The binder covers a surface of strands and adjoining loops, where hydrophobic side chains lie among polar and charged ones. The target is a Streptomyces protein containing an alpha-1,4-glucan:maltose-1-phosphate maltosyltransferase C-terminal domain, and the binder is an 81-residue minibinder that meets it with helices 1 and 4. All structures and outcomes here come from computation, not from measured binding.

Target sequence: MRDLHFHHADKDEVIVYSKRSGSNTVLVVANLDPHHTQEATVSLDMPQLGLDWHESVPVCDLLTGETYHWGRANYVRLEPGRRPAHVFSVLRPSTPQIGGSPTT

Starting binder: DNLSLEEQQIELASQIPRIAKAGPKFKKVFSKLINKFIKDKKIRKELLTKLKKVKSIKELKSLIKEFIVVMVEIWDEEAQQ

Folding the sequences together gives this model.
């Protein structure tokens, strides 16, 4: 089980987890209630993401392309039938790696 | 065809709400997913047995977490081949 971690949400109906592979980190937030919108605070175990407790980093929702800034505690609103989940790519700007997949 | 990390997690994230949305048929929907993705007969039987006993949202959440763990292990093993 490499780099799979479950994080806290203050609603029983919300699952939060992250998976890391190399420099790539994906963070998933999902609502298990088919009938009710869940508004929750997601509390991330920041060291498990390779981040300081005081950091805030951009996350990109891979389903919508929208970007948010997430840190230790974050608000989510998960509407059944419309947006029951987020799949975030975590963008870590503290790595000075320019030569990844450059534009051509 | 190996999925990227992002594609894997998009797939999982799409399935989790579908299980919940099935309402009283959530066991049928979840059992189909277990049978589709988990080829190891011992692991598959263990998950299906636990699924039959689920009676609460907390138990469902716990089993979904187990399913996520198994799927990540499968995909991690495939990526190493």
């Amino acid at each position: 089980m490499r780099d799979l971690h479950f994080h806290h949400a203050d609603k029983d109906e919300v699952i939060v987890y992250s998976k890391r592979s190399g420099s790539n980190t994906v963070l998933v937030v999902a609502n298990l209630d088919p009938h009710h919108t869940q508004e929750a605070t997601v509390s991330l175990d920041m060291p498990q993401l390779g981040l300081d407790w005081h950091e805030s980093v951009p996350v990109c929702d891979l389903l919508t392309g929208e970007t948010y800034h997430w840190g230790r505690a974050n608000y989510v609103r998960l509407e059944p039938g419309r947006r029951p989940a987020h799949v975030f790519s975590v963008l870590r700007p503290s790595t000075p790696q320019i030569g990844g997949s450059p534009t051509t | 065809d190996n999925l990227s990390l992002e594609e894997q997690q998009i797939e999982l994230a799409s399935q989790i709400p579908r299980i919940a949305k099935a309402g009283p048929k959530f066991k049928k929907v979840f059992s189909k997913l277990i049978n589709k993705f988990i080829k190891d007969k011992k692991i598959r039987k263990e998950l299906l047995t636990k699924l039959k006993k689920v009676k609460s949202i907390k138990e469902l959440k716990s089993l979904i977490k187990e399913f996520i763990v198994v799927m990540v292990e499968i995909w991690d093993e495939e990526a190493q081949q």

Every substitution is in the binder. Each mutant is made from, and compared with, the baseline: the best design so far.

## Mutant 1

Q: In helix 1, Leu5 rests against target Lys19, Asn24 and Val26, while Leu12 grazes target Tyr17. What do Leu5Ile and Leu12His do?

A: Predicted binding is greatly reduced. The mutant cannot be placed reliably on the target, so its contacts offer no explanation, and neither substitution can be singled out.

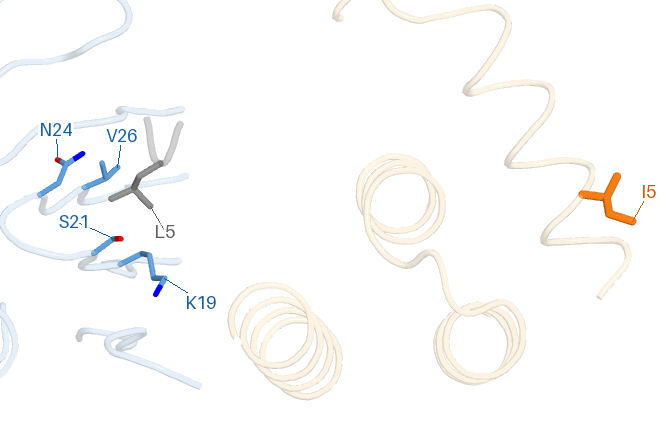
Leu5Ile, overlaid on the baseline pose near target Lys19, Ser21, Asn24 and Val26, with the old side chain gray, the new one orange and target residues blue. Only one of the repeated predictions is pictured each time, with dashes for its possible hydrogen bonds; the discussion ignores those that don't recur across predictions.

## Mutant 2

Q: Ala20 in helix 1 touches target Leu32, and Lys58 in helix 4 brushes target Asp12. How do Ala20Val and Lys58Asn fare?

A: Predicted binding is essentially unchanged. Valine also reaches target Pro34, and asparagine stays marginal at Asp12. There seems to be room at position 20, with no evident reward for filling it.

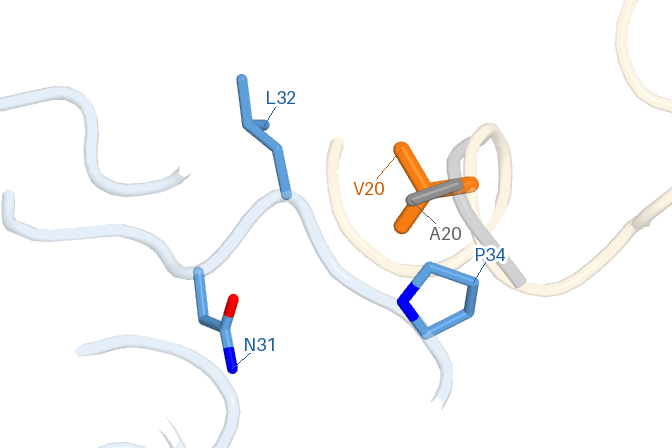
Ala20Val with target Asn31, Leu32 and Pro34.

## Mutant 3

Q: Glu6 in helix 1 lies against target Leu62, and Ile57 in helix 4 against target Leu32. What follows from Glu6Tyr and Ile57His?

A: Predicted binding holds steady. Tyrosine adds hydrogen bonds to target Asn24 and Ser89, while histidine trades Leu32 for a hydrogen bond to target Glu13. Such bonds may only replace those already made with water.

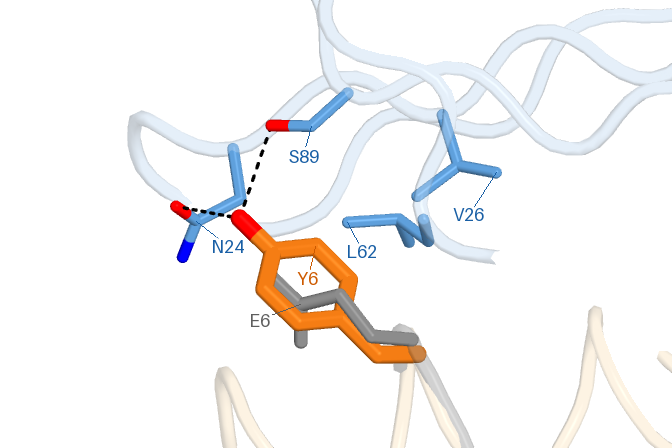
Glu6Tyr with target Asn24, Val26, Leu62 and Ser89.

## Mutant 4

Q: Ala20 touches target Leu32. Lys61 in helix 4 hydrogen-bonds to the backbone of target Asp12 and Val14 and lies along Ile15 and Leu32. What about Ala20Leu with Lys61Ala?

A: Predicted binding is clearly weaker. Leucine adds target Pro34, but alanine loses both hydrogen bonds and most of the packing. Lysine suits this spot, with an amine for backbone oxygens and a long stem for hydrophobic neighbors. Its loss is the likelier cause, though it is not isolated.

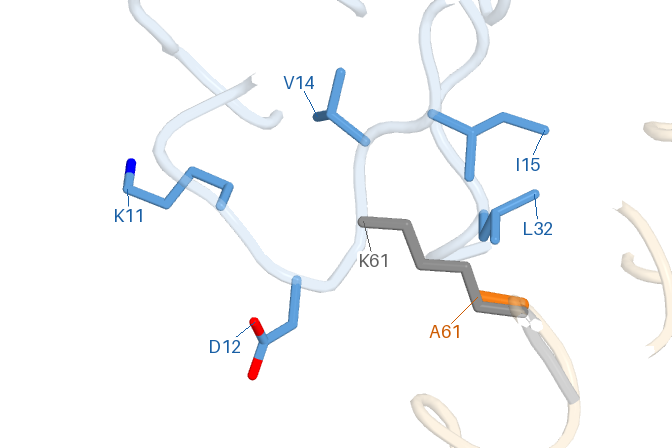
Lys61Ala with target Asp12, Val14, Ile15 and Leu32.

## Mutant 5

Q: In helix 4, Ile68 sits against target Leu4, Phe6 and Tyr17, and Glu73 touches target Met1. What happens with Ile68Val and Glu73Asp?

A: Predicted binding is clearly improved, and this mutant becomes the baseline. Valine keeps the same partners with less bulk. Aspartate forms a salt bridge with target Arg2, which binder Val69 now touches too. A closer fit, the charge pair or both could be responsible.

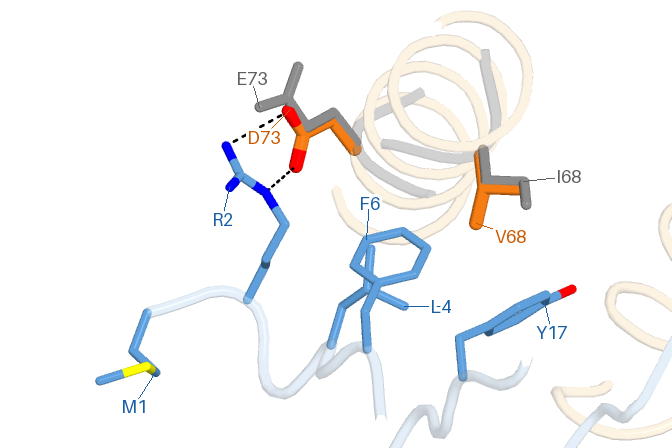
Ile68Val and Glu73Asp with target Met1, Arg2, Leu4, Phe6 and Tyr17.

## Mutant 6

Q: Glu6 now touches target Val26 and Leu62, while Ser14 in helix 1 has no lasting partner. What do Glu6Ala and Ser14Asn do?

A: They leave predicted binding about the same. Alanine only skims those target residues, and asparagine finds no partner either, suggesting that Glu6 contributes little.

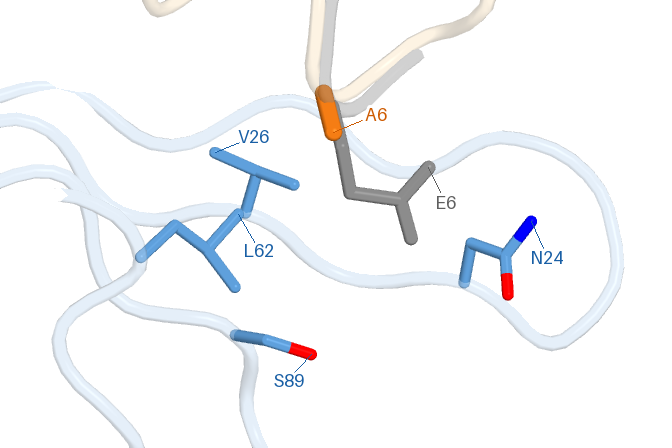
Glu6Ala with target Asn24, Val26, Leu62 and Ser89.

## Mutant 7

Q: Pro17, within helix 1, rests on target Pro84. How does Pro17Val fare?

A: Predicted binding is much stronger, and Val17 joins the baseline. Valine still touches Pro84, and contacts elsewhere shift little: binder Ile57 gains target Glu13, and binder Ile16 loses target Ala30. These hardly explain the gain. Proline cannot donate a backbone hydrogen bond, so replacing it may steady the helix while keeping a hydrophobic contact.

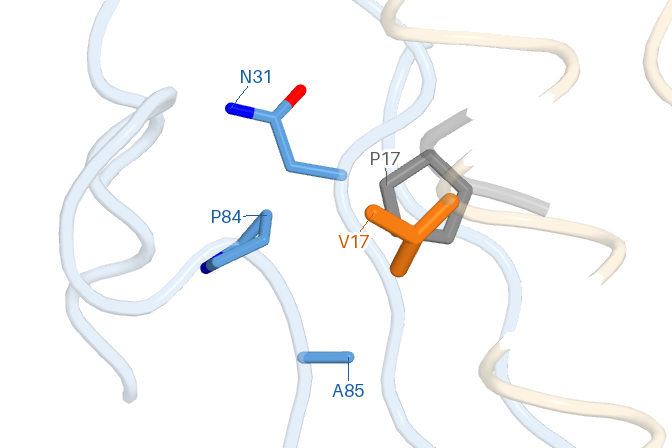
Pro17Val with target Asn31, Pro84 and Ala85.

## Mutant 8

Q: Gly23, in a binder loop, grazes target Pro34. What comes of Gly23Met?

A: Predicted binding is unchanged. Methionine makes fuller contact with Pro34, but this spot is probably too peripheral to matter.

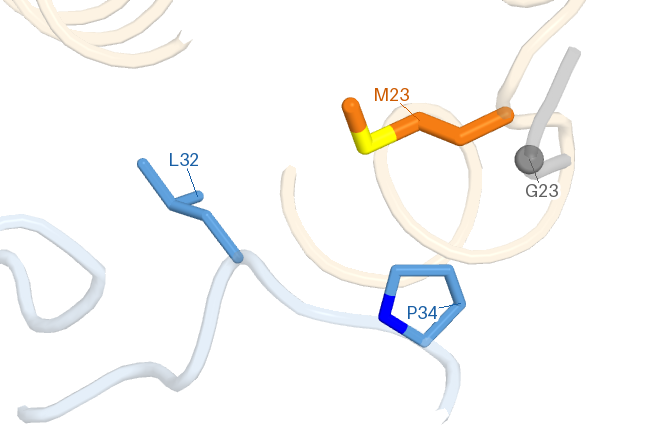
Gly23Met with target Leu32 and Pro34.

## Mutant 9

Q: Asp76 in helix 4 forms a salt bridge with target Lys19. What does Asp76Glu do?

A: There is no appreciable change in predicted binding. The bridge persists, presumably because the flexible lysine accommodates an acid of either length.

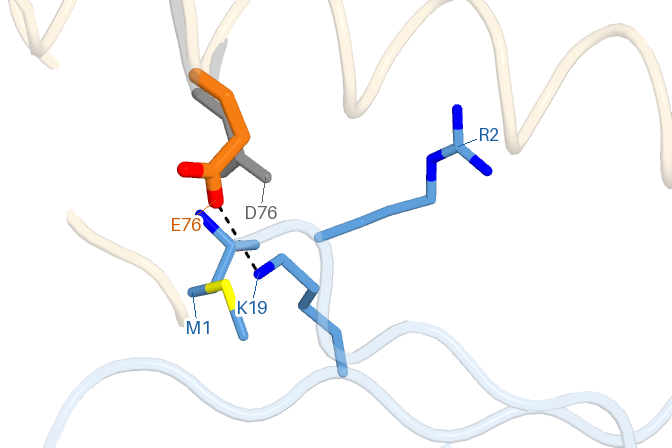
Asp76Glu with target Met1, Arg2 and Lys19.

## Mutant 10

Q: Glu6 touches target Leu62, and Ile57 touches target Glu13 and Leu32. What about Glu6Met with Ile57Met?

A: Predicted binding stays level. Both methionines keep the existing partners, suggesting that neither site demands a particular shape.

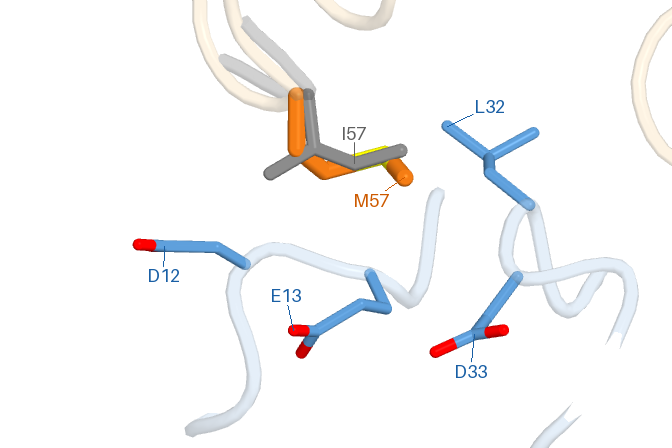
Ile57Met with target Asp12, Glu13, Leu32 and Asp33.

## Mutant 11

Q: Leu5 contacts target Lys19, Ser21, Asn24 and Val26, while Val72 in helix 4 contacts target Leu4 and Lys19. What follows from Leu5Asp and Val72Glu?

A: Predicted binding is far weaker. Aspartate keeps only Ser21, now through a hydrogen bond, and glutamate forms a salt bridge with Lys19. Binder Gln9 loses its hydrogen bond to target Tyr17 as helix 1 rearranges its contacts. Charges beside hydrophobic side chains may be costly to strip of water, but either substitution could be responsible.

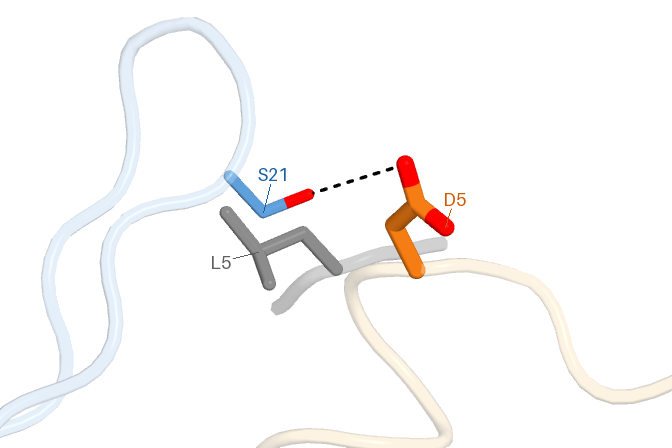
Leu5Asp with target Ser21, the old binder overlaid on the new pose.

## Mutant 12

Q: Lys21 in helix 1 brushes target Pro34, and Ser62 in helix 4 has no consistent target contact. How do Lys21Ala and Ser62Lys fare?

A: Predicted binding is effectively the same. Alanine also just brushes Pro34, and the new lysine finds no partner, as expected for positions at or beyond the rim.

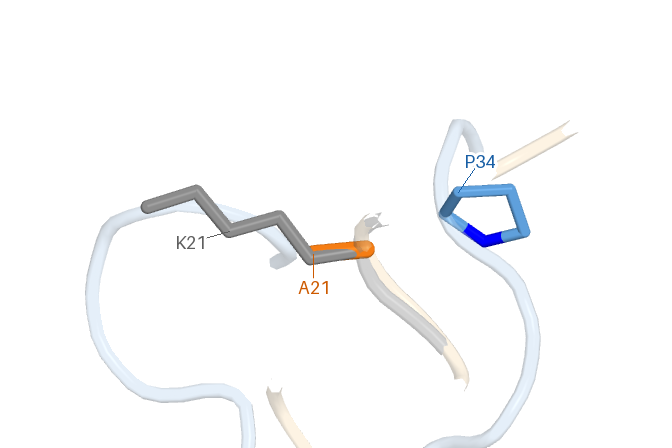
Lys21Ala with target Pro34.

## Mutant 13

Q: With Lys21 only skimming target Pro34, what does Lys21Ala do alone?

A: Again, predicted binding is unchanged. The contact remains faint, so this lysine appears dispensable.

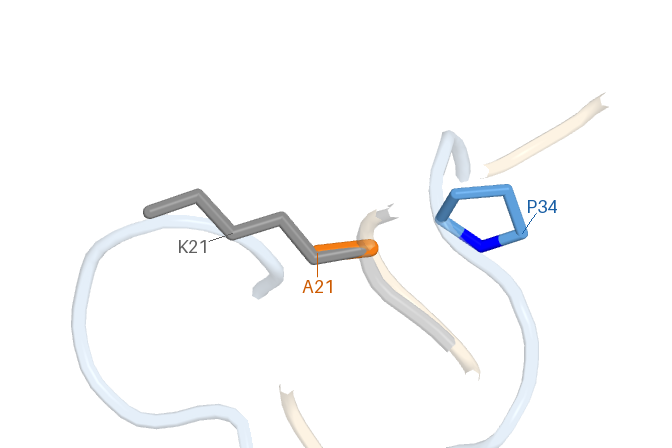
Lys21Ala alone, with target Pro34.

## Mutant 14

Q: Val17 rests on target Pro84. What happens with Val17Ile?

A: Predicted binding neither rises nor falls appreciably. Isoleucine also reaches target Ala85, but valine apparently supplies enough hydrophobic surface already.

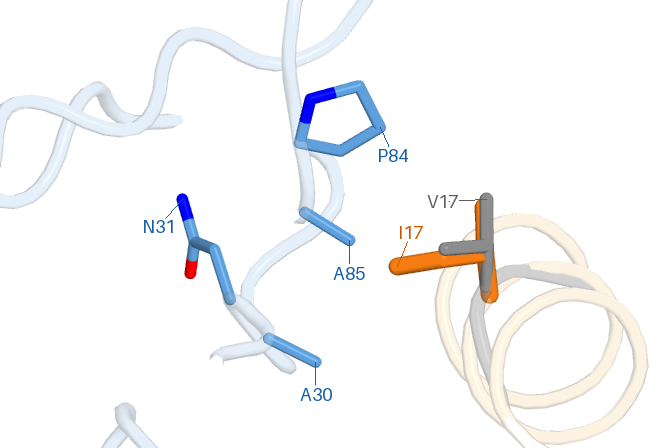
Val17Ile with target Ala30, Asn31, Pro84 and Ala85.

## Mutant 15

Q: Ile57 lies against target Glu13 and Leu32. What comes of Ile57Val?

A: Predicted binding holds steady. Valine keeps Glu13 and loses Leu32, as histidine did, so that hydrophobic contact seems optional.

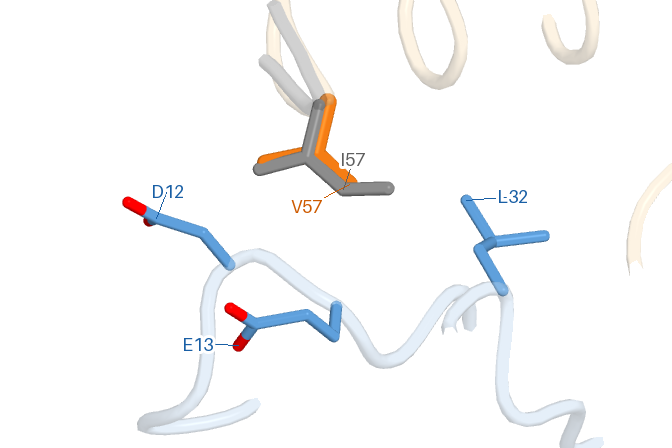
Ile57Val with target Asp12, Glu13 and Leu32.

## Mutant 16

Q: Glu6 touches target Leu62, and Val68 sits against target Leu4, Phe6 and Tyr17. What do Glu6Ile and Val68Trp do?

A: Predicted binding is sharply reduced. Isoleucine keeps Leu62. Tryptophan hydrogen-bonds to Tyr17 but loses Leu4 and Phe6, and binder Ile10 loses target Leu63 and Val87. Since position 6 tolerates other substitutions, the likelier cause is a ring too large for the site.

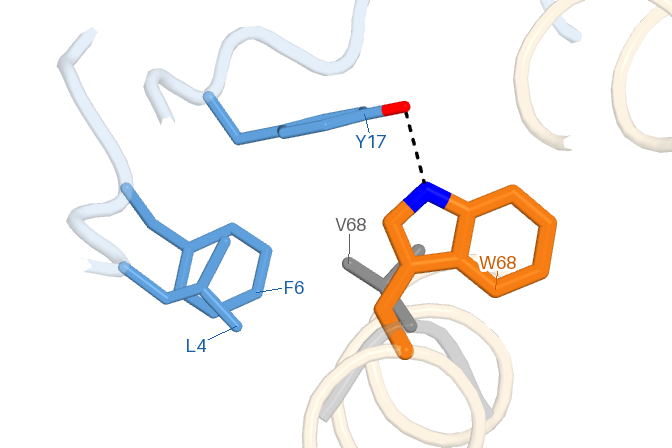
Val68Trp with target Leu4, Phe6 and Tyr17.

## Mutant 17

Q: Val17 contacts target Pro84. How does Val17Leu fare?

A: Predicted binding is about the same. Leucine adds target Ala85, while binder Ile10 loses target Val87. Valine, isoleucine and leucine perform alike, which fits the idea that removing proline matters more than the exact hydrophobic shape.

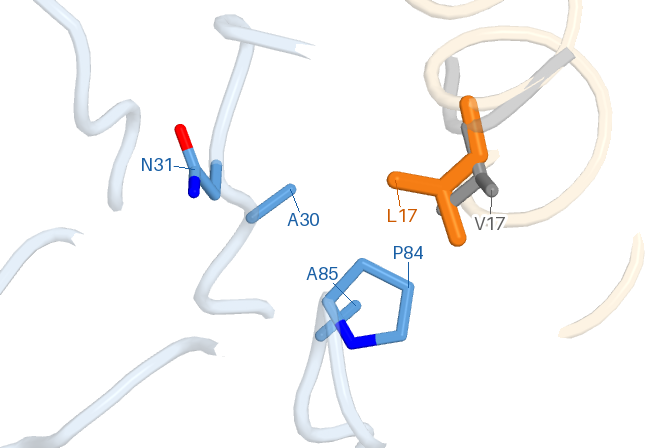
Val17Leu with target Ala30, Asn31, Pro84 and Ala85.

## Mutant 18

Q: Leu5 lies against target Lys19, Ser21, Asn24 and Val26. What follows from Leu5Asn?

A: Predicted binding is essentially unchanged. Asparagine keeps Ser21 and hydrogen-bonds to Asn24 and the Lys19 backbone, perhaps offsetting lost packing. Position 5 therefore need not be hydrophobic, and losing leucine probably does not by itself explain mutants 1 and 11.

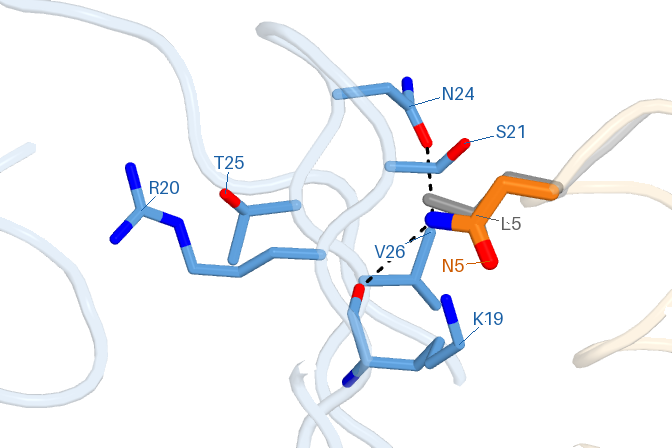
Leu5Asn with target Lys19, Ser21, Asn24 and Val26.

## Mutant 19

Q: Val68 touches target Leu4, Phe6 and Tyr17. What does Val68Met do?

A: Predicted binding is much weaker. Methionine keeps Phe6 and Tyr17, but both it and binder Val69 lose Leu4, and binder Gln9 no longer lies against Tyr17. As with tryptophan, a longer side chain probably keeps the helix from seating closely.

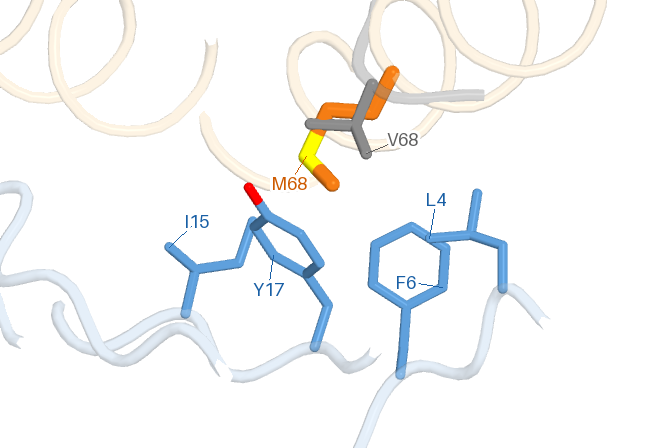
Val68Met with target Leu4, Phe6, Ile15 and Tyr17.

## What the target wants

The best design carries Pro17Val, Ile68Val and Glu73Asp. Its modelled interface is confident, and its predicted binding is far stronger than that of the starting binder.

Final binder: DNLSLEEQQIELASQIVRIAKAGPKFKKVFSKLINKFIKDKKIRKELLTKLKKVKSIKELKSLIKEFVVVMVDIWDEEAQQ

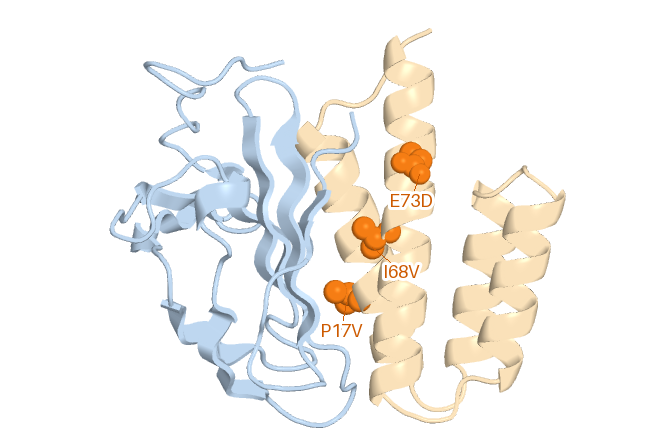
The final complex, with the target pale blue, the binder pale orange and side chains that differ from the start as orange spheres.

In helix 4, the predictions favor a compact hydrophobic residue at position 68, against target Leu4, Phe6 and Tyr17, with Val69 and Val72 alongside. They also appear to favor Lys61 reaching the target backbone at Asp12 and Val14. Acids at binder positions 73 and 76 pair with target Arg2 and Lys19, and either acid serves at 76.

In helix 1, they favor valine, isoleucine or leucine at position 17, against target Pro84. Binder Gln9 hydrogen-bonds to target Tyr17, and binder Ile10 covers target Leu62, Leu63 and Val87, though neither is tested by substitution. Position 5 accepts leucine or asparagine. Binder positions 6, 21, 23 and 57 are permissive, and extra contacts there bring no predicted gain.

The predictions argue against proline at position 17 and long or bulky side chains at 68. On evidence from paired substitutions only, they also disfavor shortening Lys61, placing acids at both 5 and 72, and combining Leu5Ile with Leu12His.